# A helical minibinder against an Actinokineospora PAS fold

A phenylalanine at the end of a short helix marks the binding site on the target, a PAS fold-4 domain-containing protein from Actinokineospora. The site extends from this helix across a sheet that mixes hydrophobic and charged side chains. All structures and outcomes described here are computational predictions, and none has been tested experimentally.

Target sequence: MTGFSGGGVLEALTCFEQATVVLALCDGPDLVVRTVNAAGRAALGDDLVGGPLPVEGHAEGVAGVLAGADEYRAEGVRVGAATVDAVFRPVRNRDGGVTGVTFEGRLRG

Starting binder, 93 residues: SVDDLDKILAAFDLVFRVQKRYLRENPELTVKELKKKKKRWIKGFKLFVKLAKEEAKEGPEEEDEDYEEFIEDVRELFDDLMEVLEKEIRKRA

Structure prediction before any mutation:
């Protein structure tokens, strides 16, 4: 969410930051975390930005999204020390090419 | 810059998807609370449009169409969020 501007964007950033699910925006095929909300920092640590999202397994599903599938949804995905029900979706550039993913993780506990 | 617009759009899409689910999953939110959210969100979107247009003016004129397309893409996502919000208000009225 760094780089968003304006007061209305601030309200949207609050919705991102305070969501009860883990939210992250990741660049490239290595899933380098560009931003992550408070729930993600609490569950996965404060040092995620700049490093890979620590997803264990599910490489084929995530590769599908990077190759252009509209989403990959899986239950019981290990991400660092946490286990989440996850949704990955593509980030598309203006040419339609996939440049990264969005990640949504509902914690199981 | 125009290099970041696709990432910002993806972030808006993500946030609005989460907000739509939140509205649907929280029937205890009152009509009064939902109407308050509606007013705040519309005001925020109008400010976003203003600020995005100001940023476009500070950059090259050749990027103006890129910013216009970006604003319209966010408007479509925002309109969908507003449609869900209105539906939830009607359910509880």
């Amino acid at each position: 969410m760094t780089g968003f501007s304006g007061g209305g964007v601030l309200e949207a950033l609050t919705c991102f930051e305070q969501a009860t699910v883990v939210l992250a925006l990741c660049d490239g095929p290595d899933l380098v975390v560009r931003t992550v909300n408070a729930a993600g920092r609490a569950a996965l640590g404060d040092d995620l930005v700049g490093g890979p999202l620590p997803v264990e397994g599910h490489a084929e599903g995530v590769a599908g999204v990077l190759a252009g599938a509209d989403e990959y949804r899986a239950e019981g995905v290990r991400v660092g020390a946490a286990t989440v029900d996850a949704v990955f979706r593509p980030v598309r550039n203006r040419d339609g090419g996939v440049t990264g993913v969005t990640f949504e993780g509902r914690l199981r506990g | 810059s125009v290099d970041d617009l696709d990432k910002i759009l993806a972030a808006f899409d993500l946030v609005f998807r989460v907000q739509k689910r939140y509205l649907r999953e929280n029937p205890e939110l009152t009509v009064k609370e939902l109407k308050k959210k509606k007013k705040r969100w519309i005001k925020g979107f109008k400010l976003f449009v203003k600020l995005a247009k100001e940023e476009a003016k500070e950059g090259p004129e050749e990027e103006d169409e890129d910013y216009e397309e970006f604003i319209e893409d966010v408007r479509e996502l925002f309109d969908d969020l507003m449609e869900v919000l209105e539906k939830e208000i009607r359910k509880r009225a």

The binder's first helix supplies most of the starting interface, while its second reaches target V9 and its third forms salt bridges with target R94. Each variant makes substitutions in the best binder so far, called the reference, and is compared with it.

## The target helix and the adjoining sheet

The first variant is V15T + F48M. In the starting binder, V15 on the first helix rests against target C15 and F16, and F48 on the second lies against target V9. The predicted effect is positive, and both substitutions enter the reference. T15 keeps valine's partners and adds target L23, while M48 stays on target V9, now joined by binder I8 and F12. A flexible methionine may let its neighbours settle closer, but its contribution cannot be separated from the threonine's.

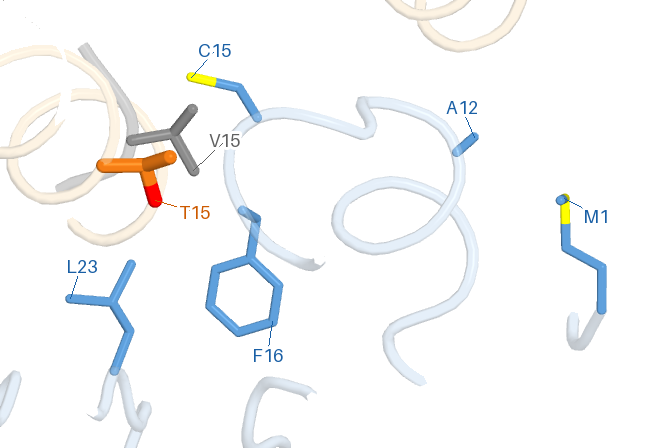
Binder V15T, with the old side chain in gray, the new one in orange and target residues, including C15, F16 and L23, in blue. Only one of the repeated predictions is pictured each time, with dashes for its possible hydrogen bonds; a bond that most other predictions lack is treated as absent in the text.

G44I places a branched side chain on the second helix, where glycine only grazes target A12 and L13. This variant is predicted to bind worse. I44 makes little contact, brushing only target A12, and the binder shifts, with its K7 leaving target L25 and V91. There is probably too little room here for added bulk.

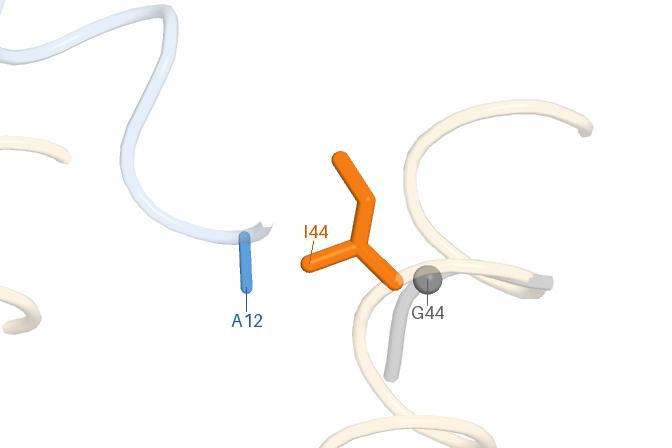
G44I beside target A12, with the old binder laid onto the new pose.

A10V + R17M alters two first-helix residues facing the sheet: A10 sits on target V91, and R17 lies against the like-charged target R89. The predicted effect is strongly negative. The binder can no longer be placed reliably, so there are no new contacts to interpret. Valine may crowd target V91, or the arginine may matter despite its charge.

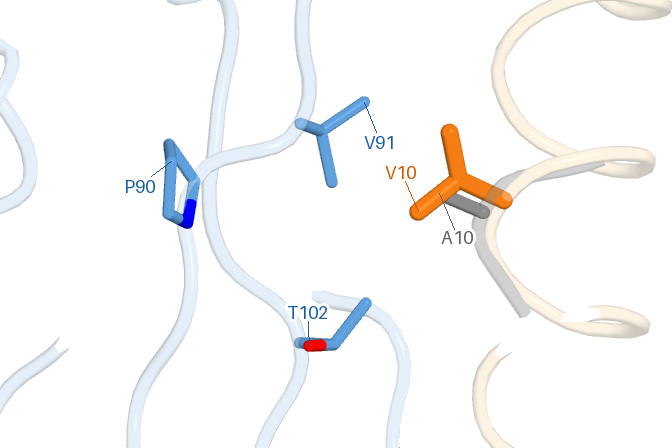
A10V among target P90, V91 and T102.

In V18I + F45I, the first-helix valine being replaced contacts target V21 and E104, and the second-helix phenylalanine scarcely reaches target L13. Binding is predicted to be worse. I18 adds target L23 and I45 settles on target L13, but binder T15 loses target L23 and binder I8 loses target V9. The local gains may come at the expense of neighbouring packing.

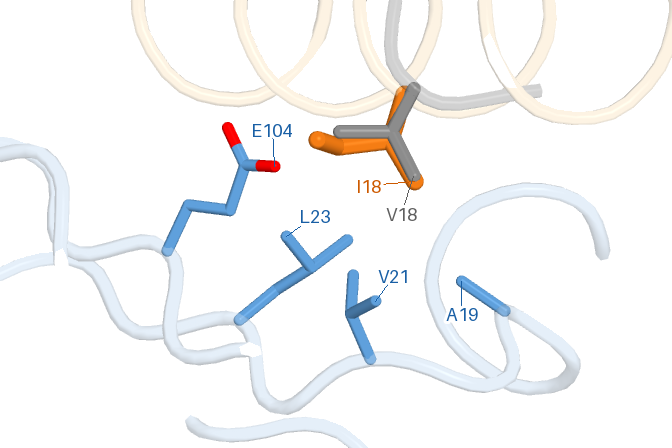
V18I with target A19, V21, L23 and E104.

T15V + R40S restores the original valine where T15 touches target C15, F16 and L23, and shortens a second-helix arginine that skims target T14 and Q18. The pair is predicted to bind far worse, so the reference keeps T15 and R40. V15 loses target L23, and S40 retains only a faint contact with target T14. This is consistent with a preference for threonine, although removing the arginine could also account for the decline.

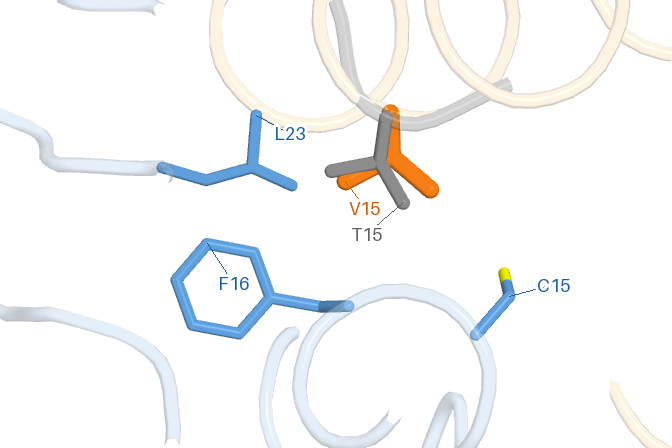
T15V beside target C15, F16 and L23.

## The polar rim

Near the start of the first helix, D6L replaces an aspartate that lies against target N93 and hydrogen-bonds to the backbone of target R94. The predicted effect is positive, and L6 joins T15 and M48 in the reference. Leucine gives up the hydrogen bond but lies along both loop residues. It plausibly suits the aliphatic part of the target arginine and is easier to shield from water than a carboxylate.

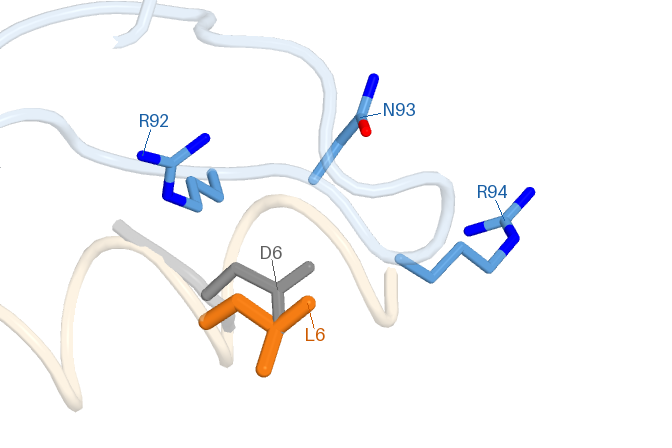
D6L at the target's R92, N93 and R94.

D4I + Q19K changes two polar residues of the first helix. D4 forms a salt bridge with target R34 and a hydrogen bond to the backbone of target M1, while Q19 bonds to the backbone of target C15 and touches target A19. The variant is predicted to bind far worse, and no dependable arrangement of the complex emerges. Losing these directional interactions is a possible cause, with either substitution or both responsible.

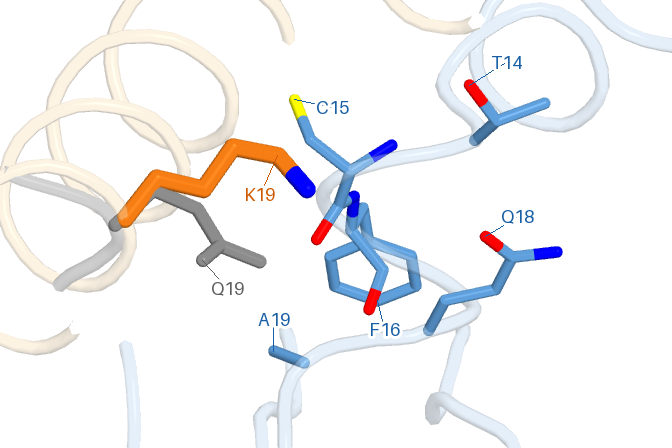
Q19K near target C15, F16, Q18 and A19, with the variant laid onto the earlier design's pose.

Farther along the same helix, E25D shortens the acid that pairs with target R106. Predicted binding is essentially unchanged, and E25 stays. Aspartate finds no lasting partner, while binder L5 and Y67 gain contact with target F4. Either the salt bridge contributes little or the distant gains offset its loss.

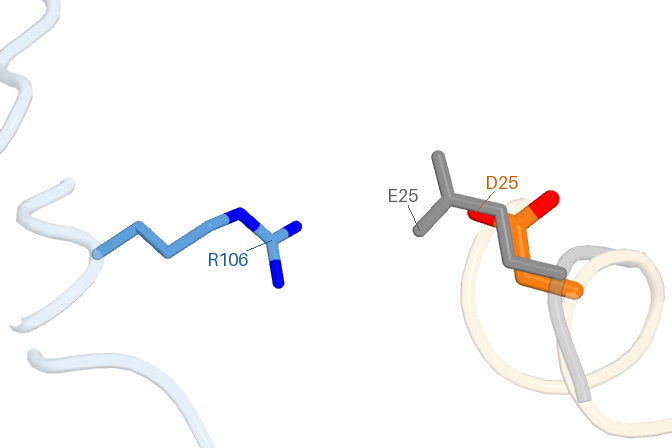
E25D and target R106.

V18R introduces a long, charged side chain where valine meets target V21 and E104. Here the predicted effect is strongly negative, leaving the binder's placement uncertain. Although arginine could in principle pair with target E104, the space probably suits a compact nonpolar group. The earlier decline with isoleucine, made alongside another substitution, is compatible with a tight fit.

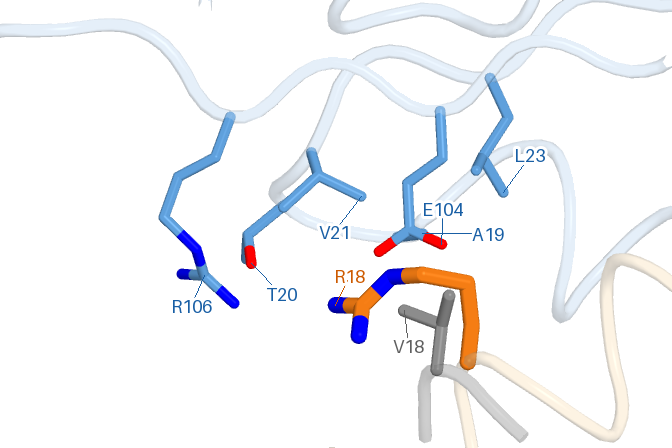
V18R amid target V21, L23, E104 and R106.

## The hydrophobic centre of the sheet

A11F + E63L enlarges a first-helix alanine that touches target L10 and replaces a third-helix glutamate with no persistent target contact. This variant is predicted to bind far better and becomes the reference. F11 reaches target L13, L23, A24, L25 and T35, spanning helix and sheet. Binder S1 and D4 also gain hydrogen bonds to target S5, while binder T15 leaves target C15 and F16. Since L63 still has no regular partner, the likelier explanation is that the ring fills a hydrophobic hollow, though neither substitution is tested alone.

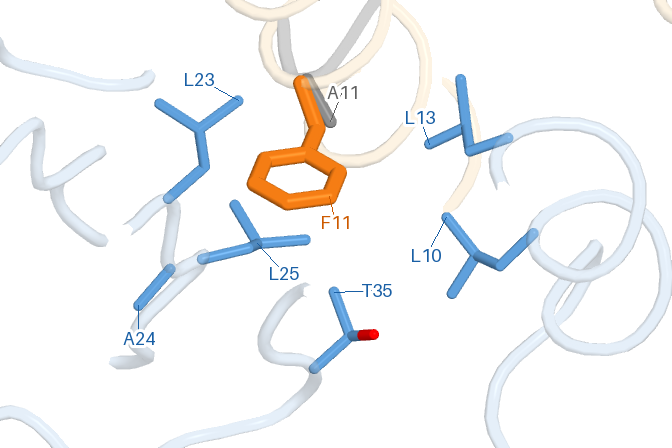
A11F surrounded by target L10, L13, L23, A24, L25 and T35.

One turn along, L14A trims a leucine that contacts target L23, T102 and E104. The predicted effect is neutral, and the reference retains L14. Alanine keeps only target T102, but binder R17 now leans on target R89 and binder Q19 hydrogen-bonds to target Q18. These adjustments may compensate for the lost bulk.

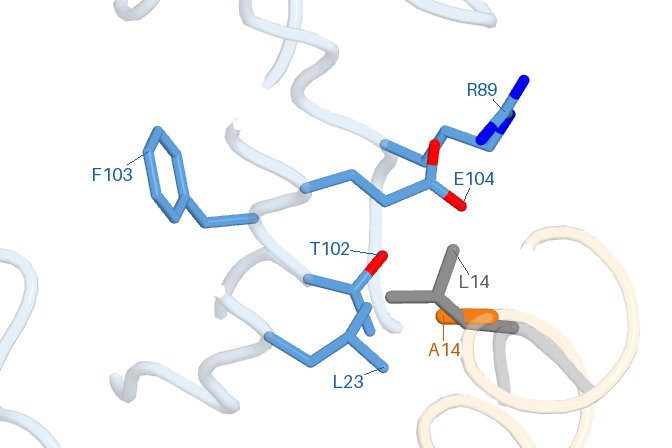
L14A facing target L23, R89, T102 and E104.

L6Y + F11L exchanges the leucine on target N93 and R94 for an aromatic residue, and the ring between target L13 and the sheet for an aliphatic one. The result is predicted to bind worse. Y6 keeps the same loop partners. L11 holds target L25 and T35 but trades L13, L23 and A24 for L10 and F16, and the hydrogen bonds to target S5 disappear. Poorer filling of the hollow seems likely, although the tyrosine may contribute.

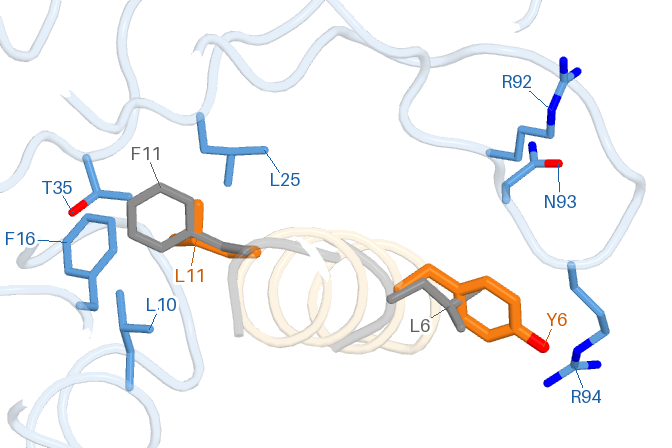
L6Y + F11L with target L10, F16, L25, T35, N93 and R94.

F11Y + F78D adds a hydroxyl to that same ring on the sheet and puts an acid in place of a third-helix phenylalanine resting on target F16. The predicted effect is negative. Y11 preserves the ring's contacts, adds target L10 and hydrogen-bonds to the backbone of target L23 and N37, whereas D78 hardly reaches target F16. Lost hydrophobic cover may outweigh the new bonds, but burying a hydroxyl could carry its own cost.

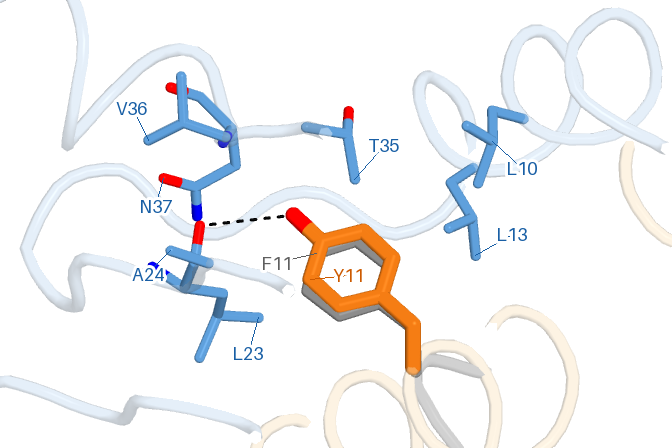
F11Y with target L10, L13, L23, T35 and N37.

## The flanks of the interface

R17Y removes the binder's positive charge near target R89. The variant is predicted to bind worse. Tyrosine makes only glancing contact with that arginine, and the binder's N-terminal end loses its hydrogen bonds to target S5. Both variants that replace R17 therefore fare poorly, for reasons the local contacts do not explain.

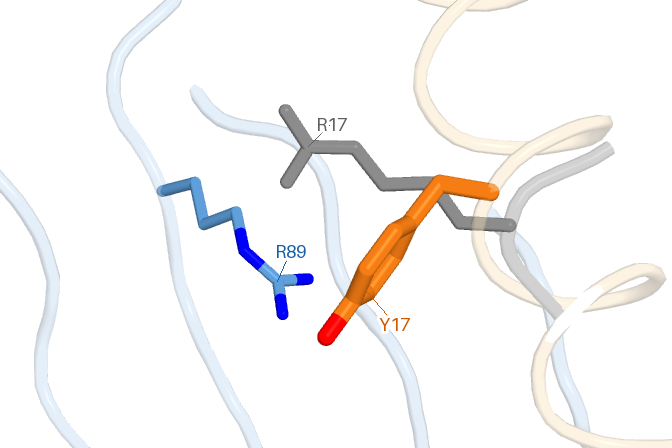
R17Y next to target R89.

On the second helix, R40K replaces an arginine that, in the current reference, touches target C15 and hydrogen-bonds to its backbone. The prediction shows no appreciable change, so R40 remains. Lysine keeps the contact without the bond, suggesting that a long, basic side chain is sufficient.

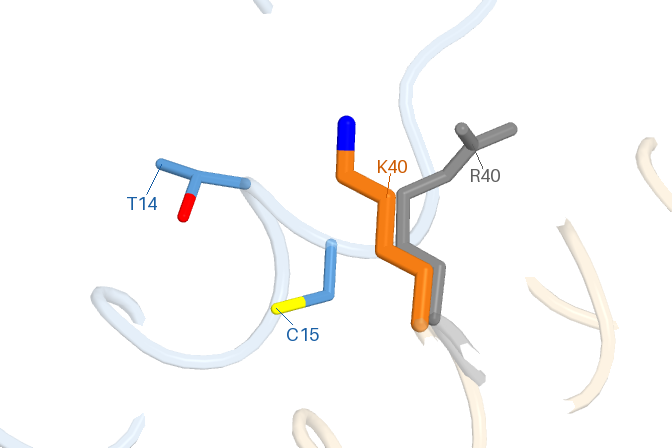
R40K beside target T14 and C15.

G44M puts a long, unbranched side chain where glycine lightly brushes target A12, C15 and F16. Binding is predicted to be far worse. M44 contacts target V9, E11 and A12, but the binder moves, losing its hydrogen bonds to target S5 and the contact between its D4 and target F4. As with isoleucine, added bulk appears to displace the binder from a more favourable position.

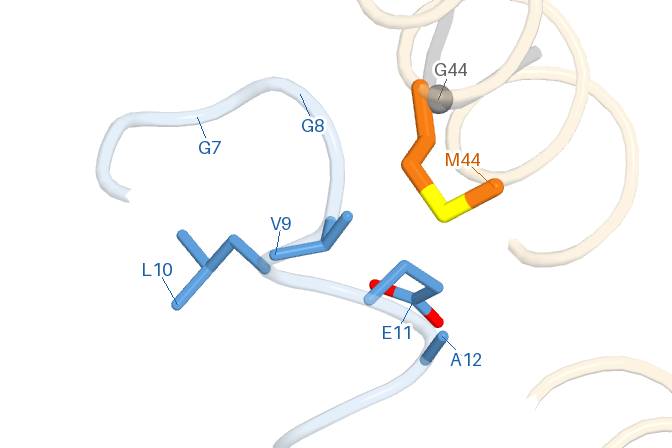
G44M against target V9, E11 and A12, with the old binder laid onto the new pose.

## The interface as a whole

The best design carries D6L + A11F + V15T + F48M + E63L. It is predicted to bind far better than the starting binder, and its interface is modelled with confidence.

Final sequence: SVDDLLKILAFFDLTFRVQKRYLRENPELTVKELKKKKKRWIKGFKLMVKLAKEEAKEGPEELDEDYEEFIEDVRELFDDLMEVLEKEIRKRA

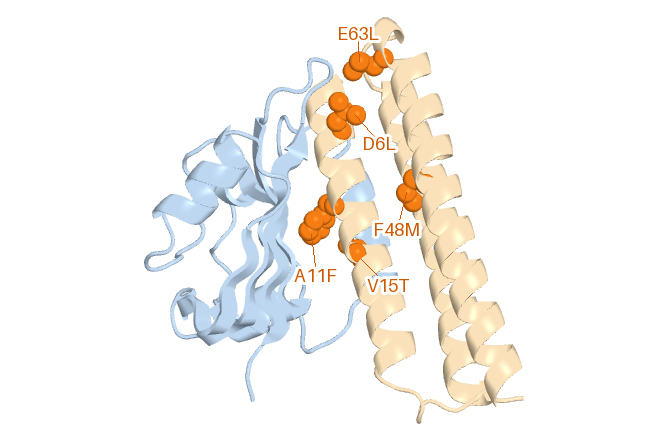
The final complex, with the target in pale blue, the binder in pale orange and the side chains that differ from the start as orange spheres.

The predictions favor a first helix that fills the hydrophobic space between the target's helix and sheet. At its centre is binder F11, against target L13, L23 and L25, with a small T15 nearby, although the evidence for both comes from paired substitutions. Single substitutions support leucine over aspartate at binder position 6, against target N93 and R94, and compact valine over arginine at position 18. On the other helices, binder M48 and F78 provide nonpolar cover for target V9 and F16, respectively, while G44 appears to allow a close approach.

At the rim, the predictions favor retaining binder R17 and the polar pair D4 and Q19. They tolerate a shorter acid at binder position 25, lysine at 40 and, with F11 present, alanine at 14. They argue against bulk at 44, a large charged residue at 18 and, less certainly, enlargement at 10 or an acid at 78. New contacts made by a larger side chain are expected to be a poor trade when they unsettle the rest of the interface.